# Fitting a helical minibinder to a LuxR-type protein

A surface that mixes exposed leucines with charged side chains poses a double problem: a binder must cover the hydrocarbon while leaving each charge either a partner or access to water. The target here, an HTH luxR-type domain-containing protein from Pseudomonas, presents such a surface.

Target sequence: MMPATEGKQRCLQAVTRIVPASSAVLYQVNQQLEAHHYELLTMTPQVHQCYLDVYREFDPLRPICCHELGLAVVPLSVAATRQEAHRSRRYATFLDTYSICDVIEILTYQAGRPAFGISLLRTRALGAFTAEEIERLTGLQSLLELTLPLAFIHEPCETARLTSLTPREQDIALALKDGLSNKALARHLDMGLPTVKTHLNNLYRKFNVTNRTELIRHLFL

Starting binder, 86 residues: MKDEELVEVIIEMGEFNVERLEFLLDKIKRNGKSPKYYKELAKLKRSRDFIRELRKEVDKEYYDELDEILKENDELIKKIEKALKK

Here is the predicted structure of the unmutated complex.
């Protein structure tokens, strides 16, 4: 069972294990296409605050910029050419200050809109992202669309909706809130995987939802 | 991150992909064929292919677990492909 912050960190750690980065940032995207609710891996809060206070407006990889490019995986080199050169030079000042030599942005979508994003940042120790690494991130992006919404579900619980559930259904619902996969649920609740799947399908029908993300949204929003 | 932890994440990704494949098969059985279902299947197959690629990056001691989830993905994909050809 993992707290929401631990699930976000675990996700960032997995991504950076698959394609190494010196630091990484995970965020949500609001309806104004602005990033918020940042989770940082290895990047210090001080560096991130400097970005927010001074350099954000010059960032060519902001969600609105990436979305307008029509790319889900966006290298800095592509994005930087799509804004005025002086803005890209200002952003390069930020990157140079902190020894960042390359950045790649990964956007994920829900209902046709950007919903979450990851920035991967590299210093010269790792060097620039290669074409092969960009292709790997393109493959990973599809999996991240399935998993990132679950990492952000651990907001405050609405327990009134749980009272209509049997005790066993409540156990399952609470474990789902913690972001457990079906196999992790089975281990946590000491039941067989087919039994977990049966319980989940019964819950989906009971609440007229079609997947775990919808069920969690219905129960805990 | 250790291989053990990475394998857990990869398996979770595979399990969620299975959930999406199961839902897609259900939609096809209820609604029949549609171009949008081919597009959705293609996305889920790319995810399965990527999981197969990631398997190669961990020690062989984890292959049985990863092969189990890959087999589940493959079987559902085959069922969906058969359903879309009829």
């Amino acid at each position: 069972m993992m707290p929401a912050t631990e699930g976000k960190q675990r996700c960032l750690q997995a991504v950076t294990r698959i394609v190494p980065a010196s630091s990484a940032v995970l965020y949500q995207v609001n309806q104004q296409l602005e990033a918020h609710h940042y989770e940082l891996l290895t990047m210090t809060p001080q560096v991130h605050q400097c970005y927010l206070d001074v350099y954000r407006e010059f960032d060519p990889l902001r969600p609105i910029c990436c979305h307008e490019l029509g790319l889900a995986v966006v290298p800095l080199s592509v994005a930087a050419t799509r804004q005025e050169a002086h803005r890209s030079r200002r952003y390069a000042t930020f990157l140079d200050t902190y020894s960042i030599c390359d950045v790649i942005e990964i956007l994920t979508y829900q209902a046709g809109r950007p919903a979450f994003g990851i920035s991967l940042l590299r210093t010269r120790a790792l060097g620039a992202f290669t074409a092969e690494e960009i292709e790997r991130l393109t493959g990973l992006q599809s999996l991240l669309e399935l998993t990132l919404p679950l990492a952000f579900i651990h907001e405050p619980c609405e327990t009134a909706r749980l009272t209509s559930l049997t005790p066993r259904e409540q156990d399952i619902a609470l474990a789902l809130k913690d972001g457990l996969s079906n196999k992790a649920l089975a281990r946590h609740l000491d039941m067989g995987l087919p039994t977990v799947k049966t319980h989940l399908n019964n819950l989906y029908r009971k609440f007229n939802v079609t997947n775990r993300t919808e069920l969690i949204r219905h129960l805990f929003l | 991150m250790k291989d053990e932890e990475l394998v857990e994440v990869i398996i979770e990704m595979g399990e969620f992909n299975v959930e999406r494949l199961e839902f897609l098969l259900d939609k096809i059985k209820r609604n029949g064929k549609s171009p949008k279902y081919y597009k959705e299947l293609a996305k889920l197959k790319r995810s399965r292919d990527f999981i197969r690629e990631l398997r190669k990056e961990v020690d062989k001691e984890y292959y049985d677990e990863l092969d189990e989830i890959l087999k589940e993905n493959d079987e559902l994909i085959k069922k969906i492909e058969k359903a879309l050809k009829k």

All structures and binding effects here come from computation, not measurement. Each variant mutates the binder and is compared with the baseline, the best design up to that point.

## The surface around target I18 and L143

The first variant combines M1Q, F50N and L54E. In the baseline, binder M1 lies in a loop against target Q13, A14 and R17. On binder helix 2, F50 covers target R136, G139, L140 and L143, and L54 meets target I18. Predicted binding is greatly reduced, and no reliable complex emerges. Making these hydrophobic side chains polar probably sacrifices burial, though their separate effects are unknown.

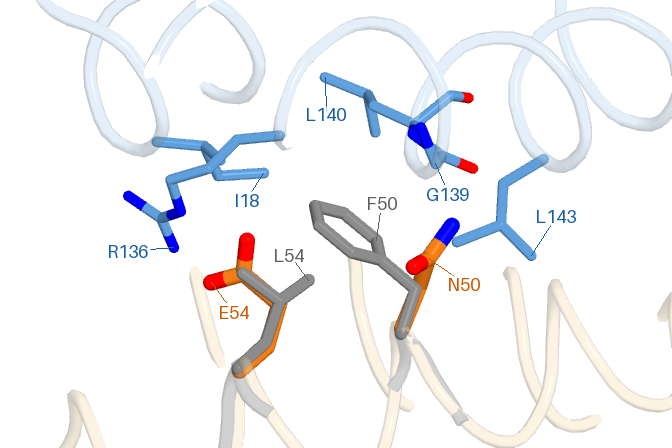
F50N and L54E laid onto the baseline pose near target I18, L140 and L143, with old side chains gray, new ones orange and target residues blue. Each close-up shows one of several predicted models, with close polar atoms joined by dashes; only those that persist from model to model count as bonds in the text.

L6I changes a helix 1 leucine that rests against target R17 and I18. The modelled interaction gets much weaker, and the binder's placement becomes uncertain. Isoleucine matches leucine in size and is also hydrophobic, so the cause may be its particular shape.

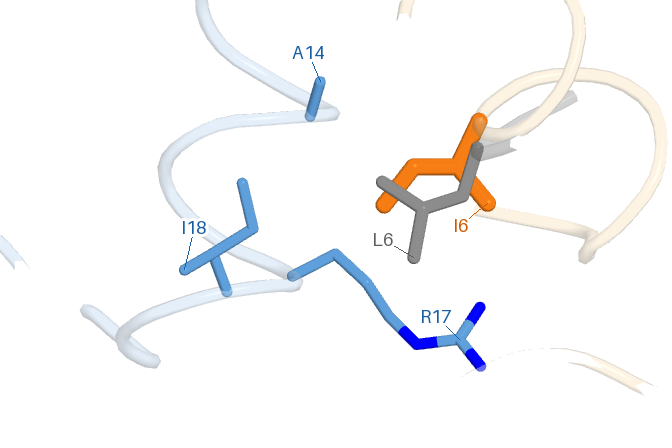
L6I beside target A14, R17 and I18.

K43G removes a helix 2 side chain that touches target S142 and forms a salt bridge with target E145. Predicted binding is essentially unchanged, and the baseline stays. Glycine makes no lasting contact, while binder L6 gains one with target A14. The salt bridge appears dispensable, perhaps because water competes well for both charges.

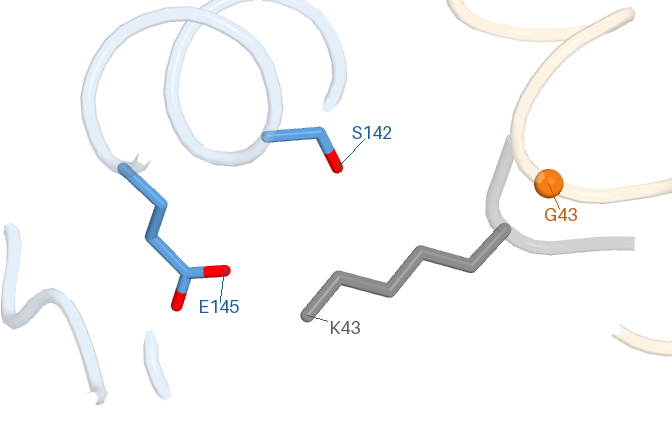
K43G beside target S142 and E145.

## Binder helix 1 along target L146, S181 and R212

M13L and E15N come together on helix 1. Binder M13 contacts target L140 and L143, while binder E15 hydrogen-bonds to target S181 and touches target K183. Predicted affinity decreases. With no dependable pose, the cause is open: leucine may fit less well than flexible methionine, or asparagine may fall short of glutamate's partners.

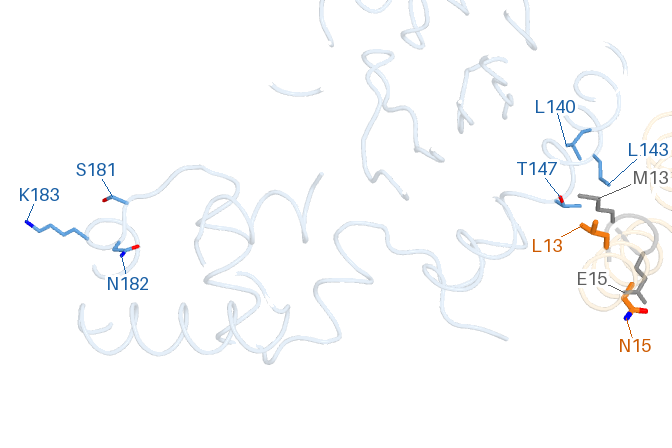
M13L and E15N with target L140, L143, S181 and K183.

E19D shortens a helix 1 acid that hydrogen-bonds to target N182 and pairs with target R212. Predicted affinity stays about level, and the mutation is not kept. The aspartate has no steady partner, binder E15 loses its hydrogen bond, and binder M13 shifts from target L140 to T147. The lost polar links seem to contribute little overall.

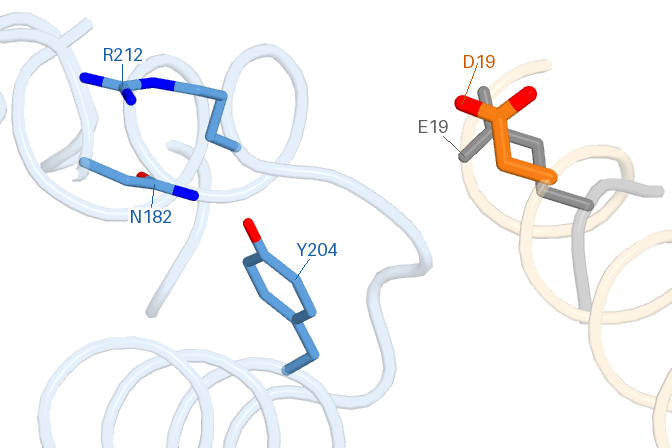
E19D near target N182, Y204 and R212.

R20D reverses the charge of the next binder residue, which leans on target L146. Predicted binding is improved, and this variant becomes the baseline. The aspartate only grazes target L146 and N211, and some contacts elsewhere disappear, so contacts do not explain the gain. An acid may simply be more comfortable than an arginine in the vicinity of target R212.

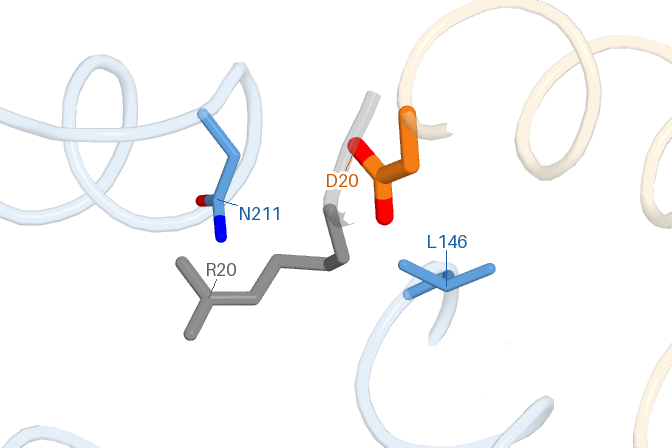
R20D near target L146 and N211.

The next variant pairs L6V with F16H, both on helix 1. Binder L6 adjoins target R17 and I18, and binder F16 sits among target L146, T147, L150, S181 and R212. Predicted affinity decreases sharply, leaving no trustworthy pose. Both mutations remove hydrophobic surface, and this variant alone cannot divide the blame.

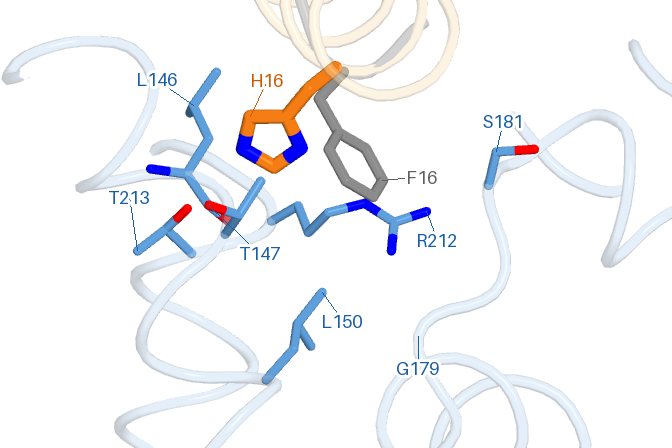
F16H laid onto the baseline pose among target L146, T147, L150 and R212.

E19W and E57R each replace a binder acid. In this baseline, E19 bonds to the backbone of target N182 and pairs with target R212, while E57, on helix 2, has a backbone hydrogen bond with target R17. The modelled interaction becomes far weaker, with no settled binding position. Tryptophan may crowd a polar site, or arginine may be repelled by the target's own arginines.

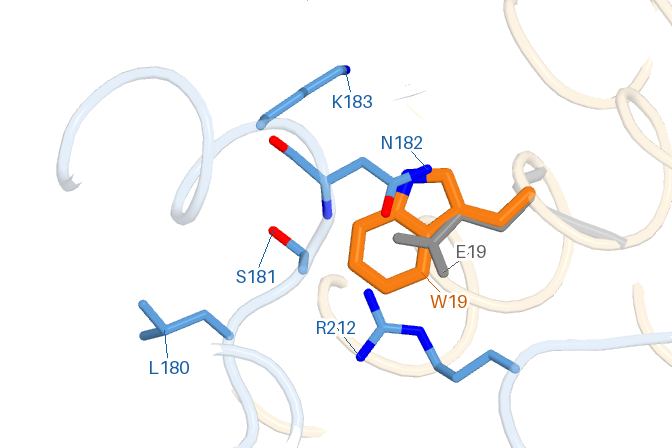
E19W laid onto the baseline pose near target S181, N182 and R212.

F16H now appears alone, changing the ring that spans target L146, T147, L150, S181 and R212. Predicted binding is reduced. Histidine retains only target L146 and S181, suggesting that a smaller, more polar ring fills the site poorly. The loss is milder than with L6V included, so valine apparently adds a cost in that pairing.

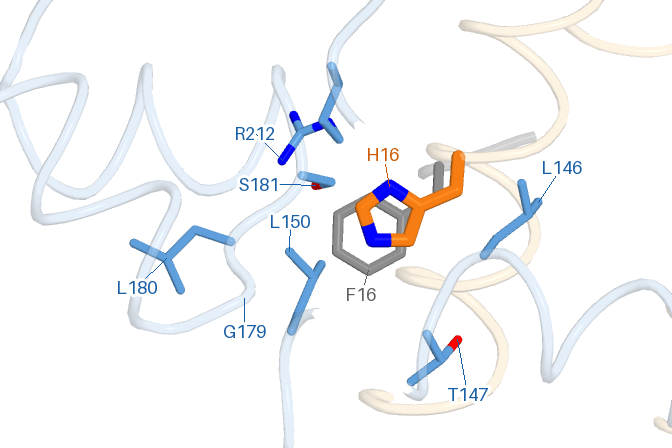
F16H among target L146, T147, L150, S181 and R212.

F16N replaces the same binder ring with a small amide. This time predicted affinity decreases steeply, and the complex cannot be modelled with confidence. The comparison with histidine suggests that the penalty grows as more of the flat, nonpolar surface is removed.

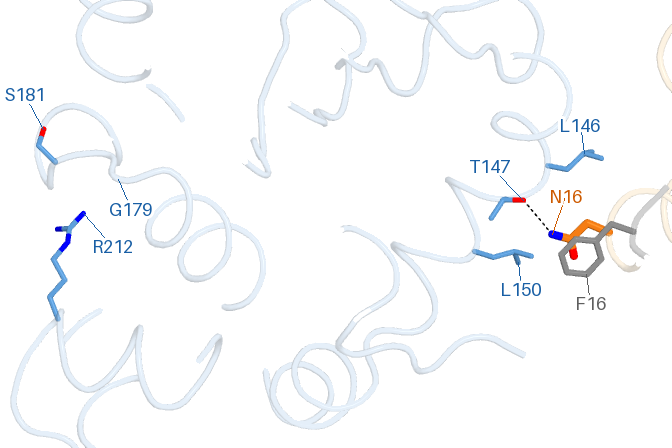
F16N among target L146, T147, L150 and R212.

N17G removes a helix 1 side chain that only brushes target L146. The modelled interaction gets weaker. Glycine brushes the same leucine, so contacts offer no explanation, but its flexibility may destabilize the helix next to binder F16.

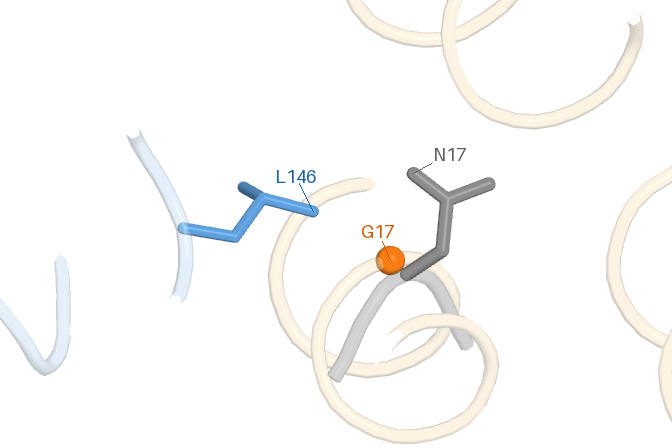
N17G beside target L146.

## The polar rim and the hydrophobic patches within it

E19D, E22D and L54F are made together. On helix 1, binder E19 engages target N182 and R212, and binder E22 forms a salt bridge with target K197; on helix 2, binder L54 touches target I18. Predicted affinity increases, and all three mutations enter the baseline.

Binder D19 keeps its bond to target N182 but loses the salt bridge, D22 still pairs with target K197, and F54 has no consistent target contact. Elsewhere, binder E5, L6 and M13 gain contacts with target R10, A14 and T147, respectively. Helix 1 may sit more snugly, but no single mutation can be credited, and E19D alone is neutral in the starting design.

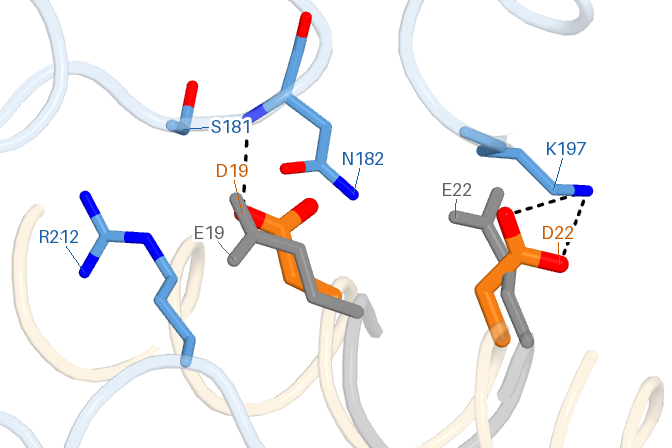
E19D and E22D with target N182, K197 and R212.

Another variant carries M1W, F16R and D22E. Binder M1 touches target R10, Q13 and A14, binder F16 fills the site around target L146 and L150, and binder D22 pairs with target K197. Predicted binding is strongly reduced. Tryptophan adds a hydrogen bond to target Q13, and glutamate preserves the salt bridge. Arginine bonds to the backbone of target G179 but loses target T147, S181 and R212. A positive charge in this largely nonpolar site is a plausible culprit, though it is not tested alone.

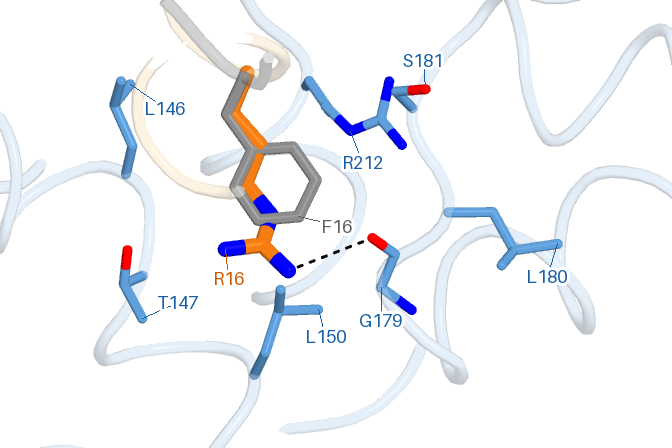
F16R among target L146, L150, G179 and R212.

E12A, K43E and S47Q span helices 1 and 2. Binder E12 and K43 form salt bridges with target R10 and E145, respectively, and binder S47 touches target L143. The result is a much weaker modelled interaction without a credible pose. Although removing K43 is tolerated in the starting design, an acid there could repel target E145. Glutamine's bulk or the lost bridge to target R10 could also contribute.

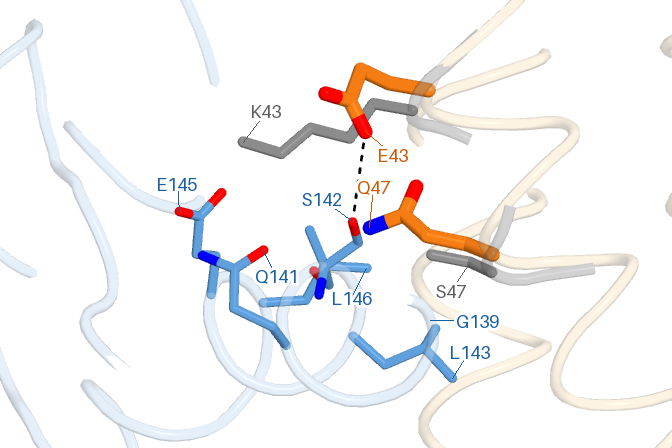
S47Q and K43E facing target S142, L143 and E145.

F16H is next combined with K27Q. Binder F16 occupies its site around target L146 and L150, while K27, farther along helix 1, skims target T210. Predicted affinity decreases. Glutamine skims the same threonine, and histidine touches target T147 and L150 and bonds to the backbone of target G179. That hydrogen bond apparently cannot replace phenylalanine's broader contact, consistent with the loss from F16H alone.

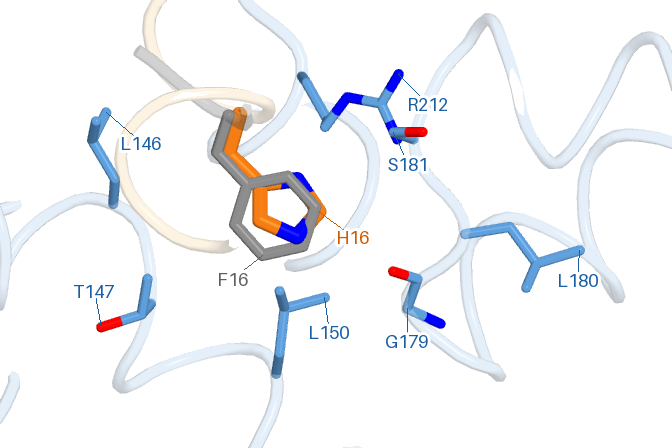
F16H with target T147, L150, G179 and R212.

L6V and S47G trim side chains on helices 1 and 2. Binder L6 contacts target A14, R17 and I18, and binder S47 meets target L143. Predicted binding is improved, and both mutations are kept. Valine retains target R17 and I18, while glycine lightly touches target G139, S142 and L143. Binder I10, M13 and N17 gain contacts with target I18, L144 and L143, respectively, although binder E5 loses its salt bridge. Smaller side chains may let the helices settle closer. Given valine's apparent cost alongside F16H, the credit belongs to the pair.

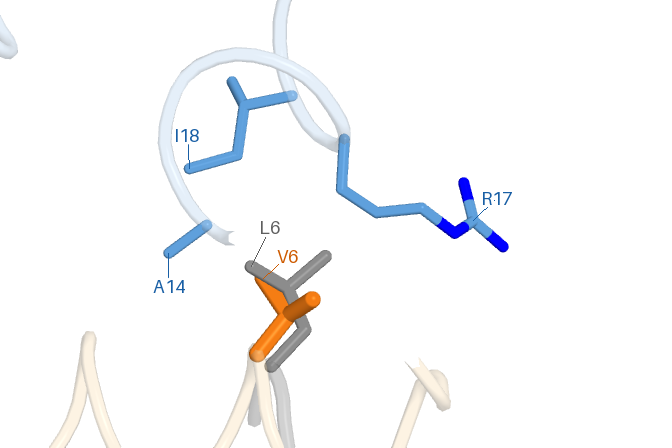
L6V beside target A14, R17 and I18.

## The whole interface

The best design carries L6V, E19D, R20D, E22D, S47G and L54F. Its predicted binding is greatly improved over the start, and its interface is modelled with confidence.

Final sequence: MKDEEVVEVIIEMGEFNVDDLDFLLDKIKRNGKSPKYYKELAKLKRGRDFIREFRKEVDKEYYDELDEILKENDELIKKIEKALKK

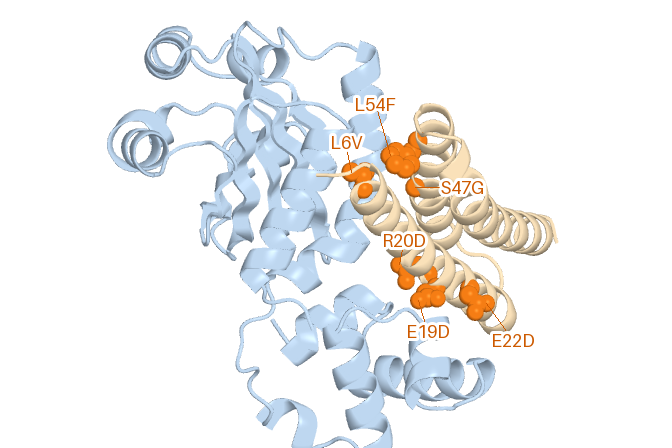
The final complex, with the target pale blue, the binder pale orange and side chains that differ from the start as orange spheres.

The predictions favor a hydrophobic center, most clearly phenylalanine at binder position 16 against target L146, T147 and L150. Binder M13 and F50 cover target L140 and L143, though neither is mutated alone. At the rim, they favor aspartate over arginine at binder position 20, and the best model pairs binder D19 with target N182 and R212, D22 with target K197, and E12 with target R10. Valine at binder position 6 is favored together with glycine at 47, while the salt bridge from binder K43 appears optional.

In the binder, the predictions disfavor polar replacements for F16, isoleucine at 6 and glycine at 17. On the less direct evidence of combined mutations, they also argue against polar residues at 50 and 54, a bulky ring at 19, and an acid at 43 facing target E145.